# Side-chain replacements in a minibinder against a Suppressor of fused domain protein

The target was the Suppressor of fused domain protein from a Myxococcales bacterium.

Target sequence: MIGPGYARAIVEHYATAWSAQVQRLPSGEGPVHQLGPEFGIVECGRALGVRAFATVCMSQPGDASRVELHLLTREPGDSVAARMAELLTAVAHYHRTGNLLGLGHTVNFGEPWLPGSRCTHGLISLPYLDGPKLEWLDAQDVRCLWLIPIAKEELAFKRSYGLEALEVRFEETSFDYLDPLRAPVV

Starting binder sequence: MSDMPYGSDPNSFLNRYLRGEVEIEADIPKLTDEEVLREYERQGRRLPLSDEEILEDFYKHLNR

This is the structural model for those sequences.
């Protein structure tokens, strides 16, 4: 069982890394508690209208590799917050049920991130925008990774040419990593 | 701001997933330890780094 000390530590880590207050999103009963009483999703309002959503206690003591996930968007509204929290919670549940996820892995949600989005997948990547200050919670050896919305065409490209090639395409096209409604880069 | 607890809608993606009505598929390629370390190093070079951070990364690779 994860004690409240770790949950507080990871929330404080996010607040420090993003230089802003972090708030837990309210969750419904029942299925969410399958991940434990301390599990949750937090939101942080970064500058320039960027919203960050991150897991609390996806990682547990004793994990061979301790991972938490976050995602970023500029899309406003409470329904977006609920959707982002649902996506992160589902990925956390998938991770905890013996399907361990890590850097460079992708997940297929089987549906768009948001209505009208071409992005039906997520790529687990280094937090390029926030850097090592977010990436590592040193005291608990926890790695905070970024879940990036990608399209199935981008996954196919990654399988054919590798992750590095896909990341070059992201940079060449000035892709909007904050917009799950973006067009694919390939 | 309205009070919309996530996961309270029984037809939401999360609840459909938890009931087994939809599945998440993952692409989890096997990487060797060397490939993991190399990818970390490659991605570390793509992050904005201070001069101090660049020097620290350089000295990590000198095997002193």
């Amino acid at each position: 069982m994860i004690g409240p000390g770790y949950a507080r530590a990871i929330v404080e880590h996010y607040a420090t890394a993003w230089s802003a207050q972090v708030q837990r999103l309210p969750s419904g009963e029942g299925p969410v508690h399958q991940l434990g009483p301390e599990f949750g999703i937090v939101e942080c309002g970064r500058a320039l209208g960027v919203r960050a959503f991150a897991t609390v206690c996806m990682s547990q003591p004793g994990d061979a590799s301790r991972v938490e996930l976050h995602l970023l968007t500029r899309e406003p509204g409470d329904s977006v917050a609920a959707r982002m929290a649902e996506l992160l919670t589902a990925v956390a549940h998938y991770h905890r049920t013996g399907n361990l996820l890590g850097l460079g892995h992708t997940v297929n949600f089987g549906e768009p991130w948001l209505p009208g989005s071409r992005c039906t997948h997520g790529l687990i990547s280094l937090p390029y925008l926030d850097g090592p200050k977010l990436e590592w919670l040193d005291a608990q050896d926890v790695r905070c990774l970024w879940l990036i919305p990608i399209a199935k065409e981008e996954l196919a490209f990654k399988r054919s040419y590798g992750l590095e090639a896909l990341e070059v395409r992201f940079e060449e096209t000035s892709f909007d990593y904050l917009d799950p409604l973006r067009a694919p880069v390939v | 701001m309205s009070d919309m607890p996530y996961g309270s809608d029984p037809n939401s993606f999360l609840n459909r997933y938890l009931r087994g009505e939809v599945e998440i598929e993952a692409d989890i390629p096997k990487l060797t330890d060397e490939e993991v370390l190399r990818e970390y190093e490659r991605q570390g070079r793509r992050l904005p780094l201070s001069d101090e951070e660049i020097l620290e990364d350089f000295y990590k690779h000198l095997n002193r």

All structures and binding outcomes here were computed predictions, not measurements.

## M4F and Q43N

Binder Met4, in the N-terminal loop, only grazed target Pro26, while Gln43, in helix 2, rested against target Leu126. Replacing both was predicted to boost binding, and this variant became the current lead.

The pose shifted. Phe4 lay against target Leu25, Pro26, Asp78, Ala81 and Ala82, and Asn43 formed hydrogen bonds involving target Leu103 and Arg143. The ring plausibly buried more surface, but neither replacement was tested alone.

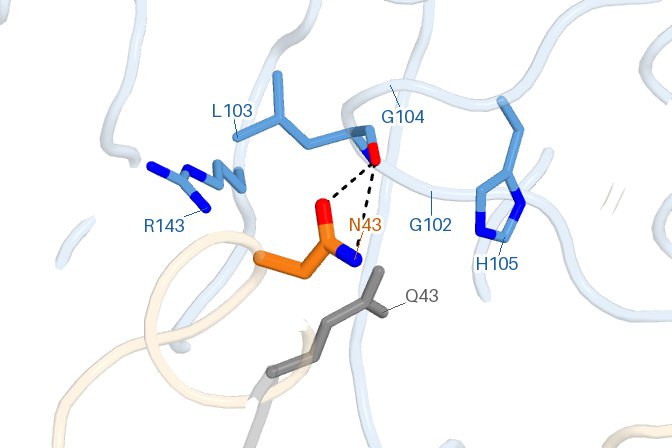
Q43N near target Leu103, His105 and Arg143, with the old side chain gray, the new one orange and target residues blue. Each close-up shows one of several predicted models, with close polar atoms joined by dashes; the description keeps to bonds found in a majority of the models.

## N43M

Binder Asn43 hydrogen-bonded to the backbone of target Leu103 and, through its own backbone, to target Arg143. With methionine there, predicted binding was essentially unchanged, so asparagine stayed. Met43 lay along target Leu126, Pro127, Tyr128, Gly131, Pro132 and Glu135, perhaps trading hydrogen bonds for packing of similar value.

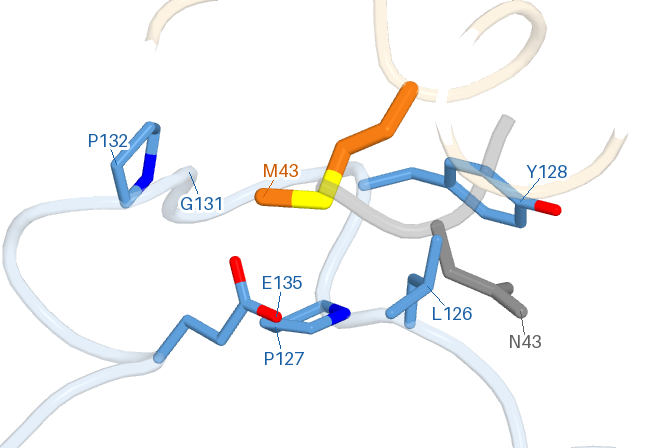
N43M beside target Leu126, Pro127, Tyr128 and Pro132.

## S8T and R64K

Binder loop residue Ser8 brushed target Gly28, and the C-terminal Arg64 had no consistent partner. This pair was predicted to make little difference and was not kept. Thr8 still only brushed Gly28, and Lys64 just reached target Leu100, as might be expected of conservative replacements at the margins.

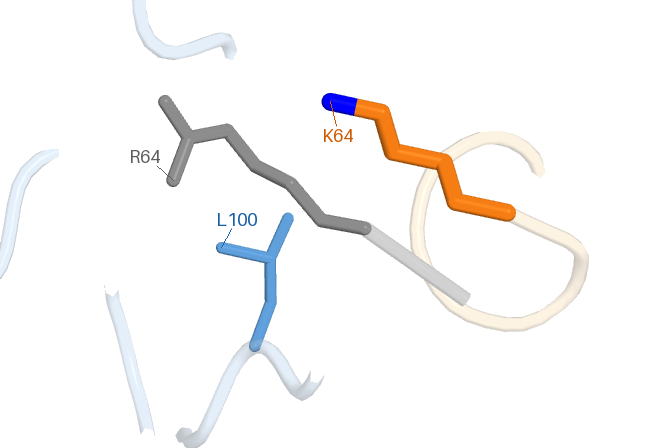
R64K near target Leu100.

## L62T and R64L

Leu62, in binder helix 3, touched target Asn99, while Arg64 was unengaged. Modelled binding held level when both were replaced, and the current lead stood. Neither new side chain settled on the target, suggesting that the Asn99 contact mattered little.

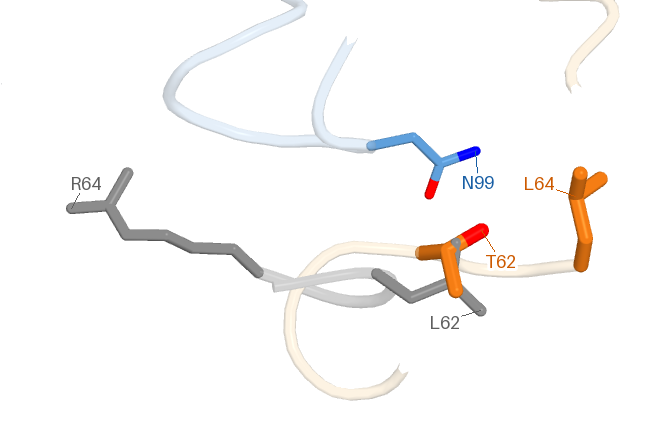
L62T and R64L, with target Asn99.

## Y6H

Binder loop residue Tyr6 sat among target Leu25, Pro26, Ser27, Ile41, Ala82, Ala85 and Glu86. It hydrogen-bonded to target Thr89, and its backbone paired with target Pro26 and Gly28. Histidine was predicted to diminish binding sharply, and tyrosine was retained.

His6 kept only the Ala82 contact, and binder Asp3 and Phe4 lost contacts too. The smaller, more polar ring probably could neither fill the site nor reach Thr89, loosening the surrounding loop.

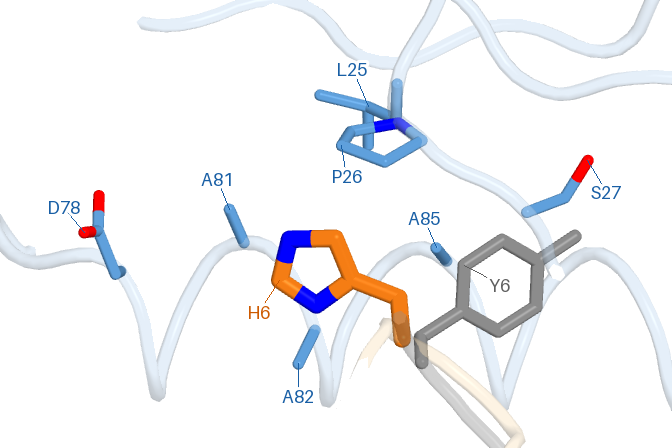
Y6H among target Leu25, Pro26, Ser27, Ala82 and Ala85.

## R46I

Arg46, in binder helix 2, had no lasting contact with the target. Isoleucine left predicted binding about where it was and was not adopted. It found no partner either, and new contacts from binder Glu39 and Arg42 brought no evident benefit.

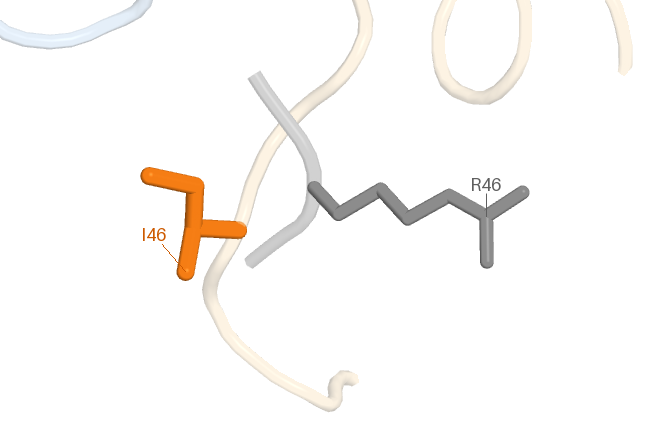
R46I, with no target residue close enough to be drawn.

## D27Y

Asp27, in the binder's strand, paired backbones with target Thr106, touched target Leu155 and formed a salt bridge with target Arg159. The tyrosine variant was predicted to bind about as well, leaving the current lead in place. Tyr27 preserved the backbone bond and leaned on Arg159, so the salt bridge was apparently dispensable or offset by ring packing.

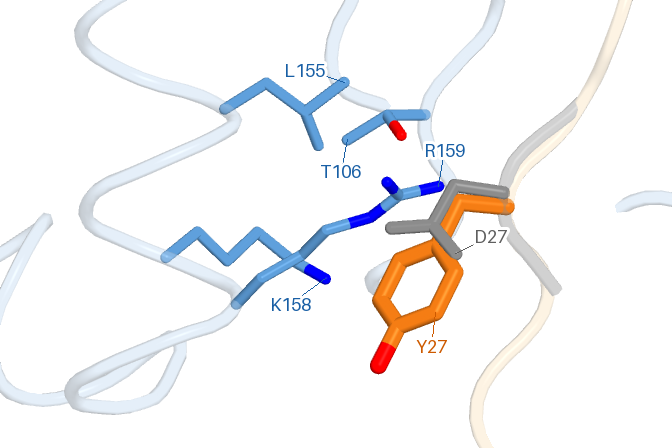
D27Y beside target Thr106, Leu155 and Arg159.

## E39A

Glu39, in binder helix 2, made only glancing contact with target Leu103 and His105. Trimming it to alanine was predicted to boost binding, and the replacement joined the current lead.

Ala39 merely skimmed target Leu103 and Leu126. Elsewhere, binder Tyr40 gained contact with target Leu126, and binder Arg42 and Asp57 formed salt bridges with target Glu164 and Arg143, respectively. Removing a carboxylate near the target's acidic Glu164 and Glu167 may have let the helix settle better.

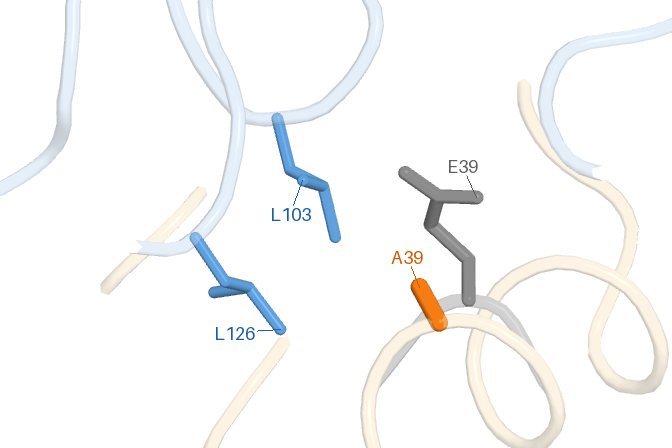
E39A near target Leu103 and Leu126.

## I28K and N43M

Binder loop residue Ile28 touched target Leu101 and His105. Asn43 by now lay against target Leu126 and Tyr128, hydrogen-bonding to the Tyr128 backbone and to target Glu135. Together the replacements were predicted to boost binding greatly, and both were carried forward.

Lys28 kept the His105 contact and hydrogen-bonded to the backbone of target Leu100. Met43 covered target Pro127, Tyr128, Gly131 and Pro132, a largely nonpolar loop suited to its flexible chain. The earlier neutral result for N43M hinted that Lys28 mattered, but that test preceded E39A, so the credit could not be assigned.

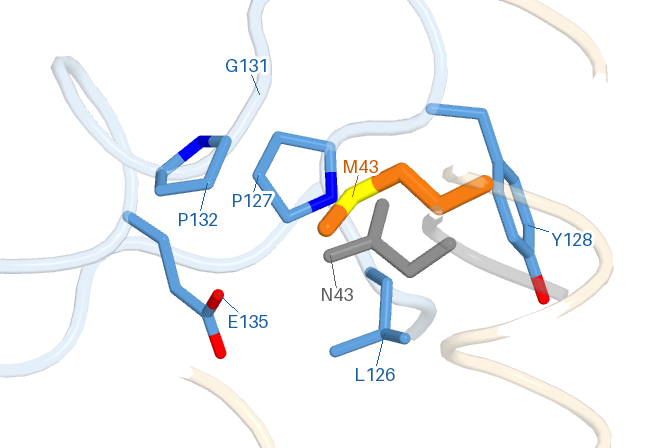
N43M against target Pro127, Tyr128, Gly131 and Pro132.

## F13L

Phe13, in binder helix 1, contacted target Leu87, Ala90, Phe109 and Glu111. Leucine had no clear effect on predicted binding and was not kept. It held only Phe109 and Glu111, while the backbone of binder Gly7 gained a hydrogen bond to target Glu86, possibly compensating.

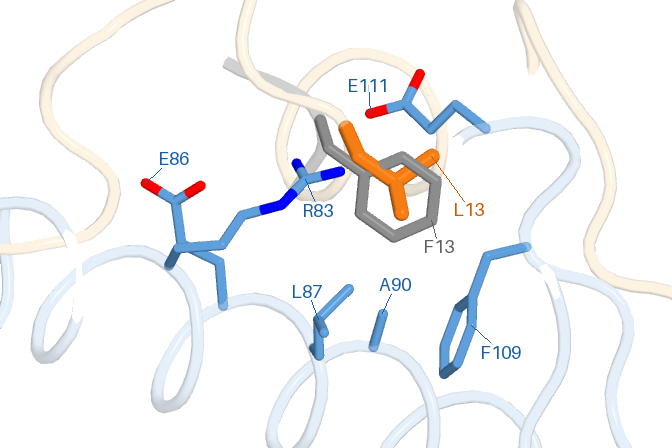
F13L near target Leu87, Ala90, Phe109 and Glu111.

## R38V

Arg38, in binder helix 2, lay against target Glu164. Valine was predicted to diminish binding, so arginine stayed. Val38 still touched Glu164, but binder Val36 lost target Leu103, and binder Leu49 and Asp57 lost target Pro132. Likely causes included the loss of positive charge beside an acidic patch and valine's poor fit in helices.

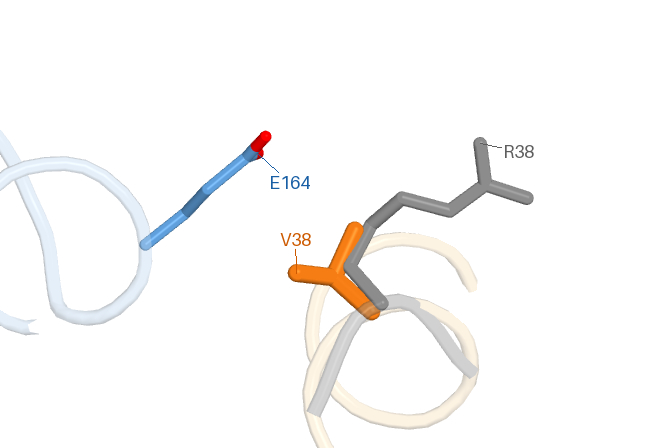
R38V beside target Glu164.

## M43W

Binder Met43 rested on target Pro127, Tyr128, Gly131 and Pro132. Enlarging it to tryptophan diminished predicted binding, and the variant was dropped. Trp43 kept those partners and added target Leu126 and Glu135, so the contacts did not explain the loss. The rigid ring may have been harder to accommodate.

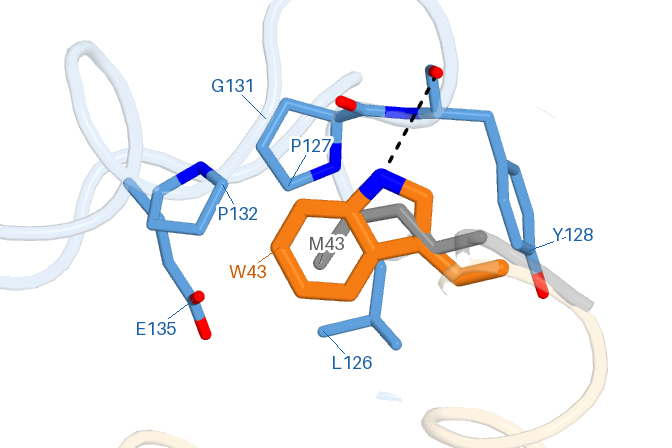
M43W alongside target Leu126, Tyr128, Pro132 and Glu135.

## A39F

In the current lead, Ala39 lightly touched target Leu126, Tyr128 and Glu167. Phenylalanine was predicted to diminish binding and was set aside. The ring reached target Leu103, Leu126, Leu163 and Glu167, but binder Val36 lost Leu103 and binder Arg45 lost its salt bridge to target Glu171. The extra bulk probably disturbed the seating of helix 2.

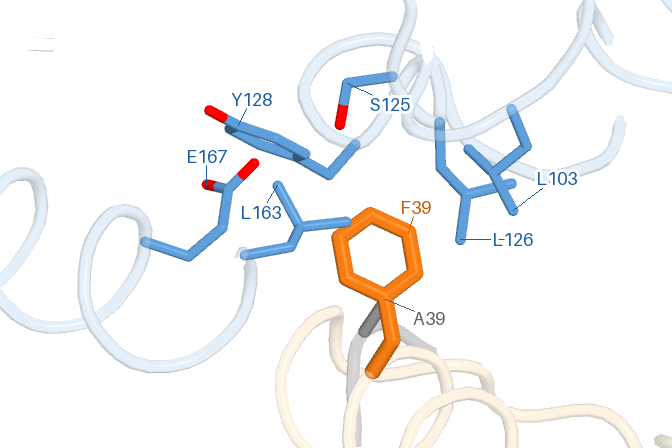
A39F among target Leu103, Leu126, Leu163 and Glu167.

## A39E

This variant restored the original glutamate in place of binder Ala39, with its faint contacts to target Leu126, Tyr128 and Glu167. Modelled binding diminished, and alanine remained.

Glu39 touched target Leu103 and Leu163 and hydrogen-bonded to Tyr128, but its charge sat close to target Glu164 and Glu167. Binder Val36 again lost Leu103. Repulsion and crowding together would fit the results for both glutamate and phenylalanine.

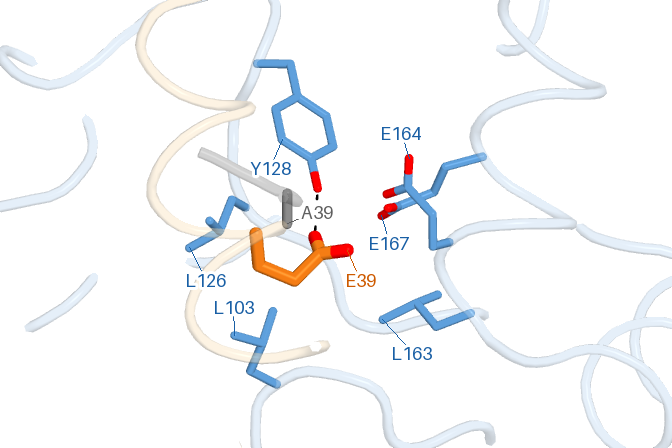
A39E near target Tyr128, Glu164 and Glu167.

## F13K and D57H

Binder Phe13 lay against target Leu87, Ala90, Phe109 and Glu111. Asp57, in helix 3, touched target Pro132, hydrogen-bonded to target Trp136 and sat near the like-charged target Glu135. The double replacement was predicted to be roughly neutral and was not adopted.

Lys13 contacted target Gly110 and Glu111, while binder Leu14 picked up Leu87 and Phe109, perhaps covering for the missing ring. His57 kept only Pro132, so relief from repulsion may have balanced the lost hydrogen bond.

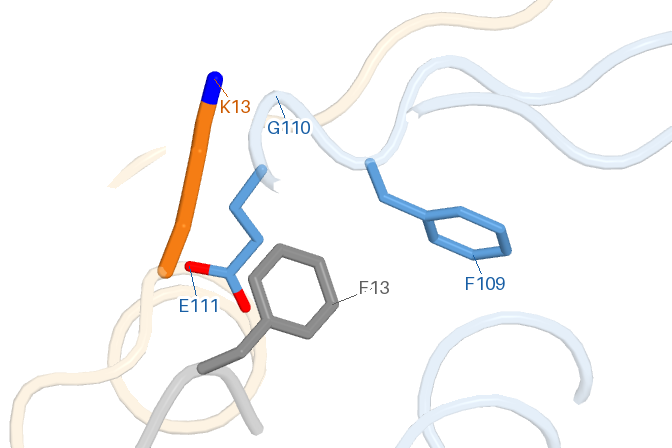
F13K beside target Phe109, Gly110 and Glu111.

## F13I

Binder Phe13, spanning target Leu87, Ala90, Phe109 and Glu111, was next replaced by isoleucine. Predicted binding hardly moved, and phenylalanine stayed. Ile13 retained all those partners except Ala90, again suggesting that an aromatic ring was not required.

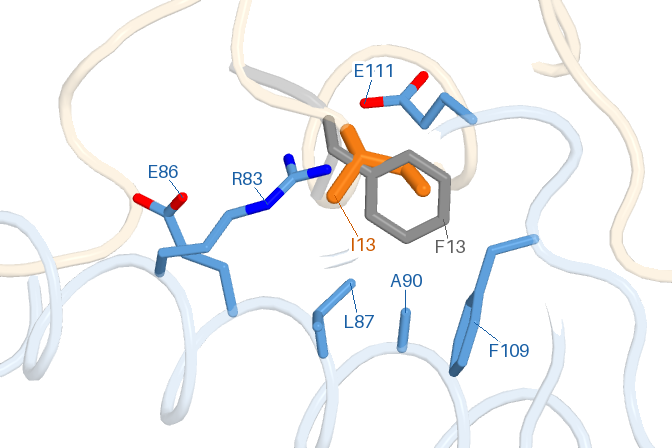
F13I near target Leu87, Ala90, Phe109 and Glu111.

## L14I

Leu14, in binder helix 1, rested on target Glu86, Thr89 and Ala90. No appreciable change in binding was predicted for its isomer, so the current lead stood. Ile14 kept the same partners and added a backbone hydrogen bond to Glu86, and the surface seemed to accept either shape.

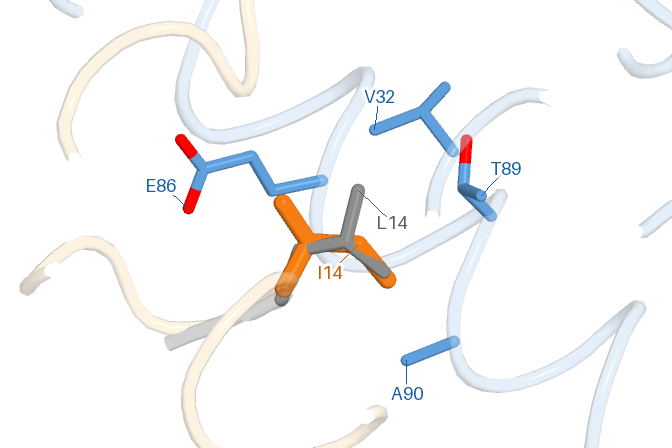
L14I against target Glu86, Thr89 and Ala90.

## The resulting design and what the target favored

The best design carried M4F, I28K, E39A and Q43M, the last by way of asparagine. Together they were predicted to boost binding greatly over the start, with a confidently modelled interface.

Final binder sequence: MSDFPYGSDPNSFLNRYLRGEVEIEADKPKLTDEEVLRAYERMGRRLPLSDEEILEDFYKHLNR

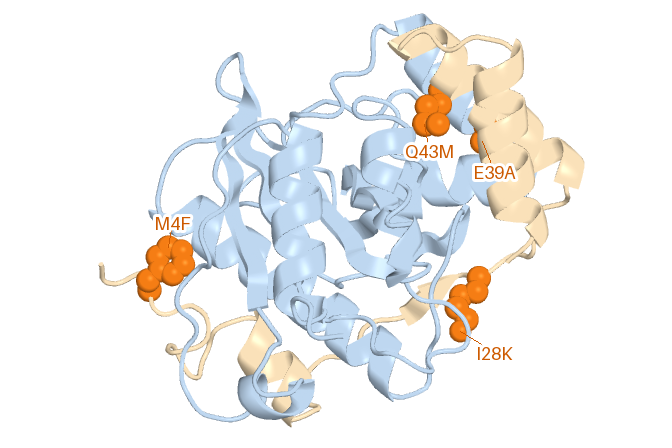
The whole final complex, with the target pale blue, the binder pale orange and side chains that differ from the start as orange spheres.

The predictions favored an aromatic anchor in the binder's N-terminal loop: above all Tyr6, reaching target Thr89, accompanied by Phe4. In helix 2 they favored arginine at 38 and small, uncharged alanine at 39, facing the acidic patch around target Glu164 and Glu167. They also favored flexible, nonpolar Met43 combined with the hydrogen-bond donor Lys28. Binder Tyr17, Leu18, Ile24, Tyr40 and the strand backbone supplied further contacts, though their importance was untested. Binder positions 13, 14 and 27 tolerated the replacements tried.

The predictions argued against histidine at binder position 6, valine at 38, an acidic or bulky residue at 39, and tryptophan at 43. At 39 and 43, the bulkiest side chains touched more of the target yet diminished predicted binding.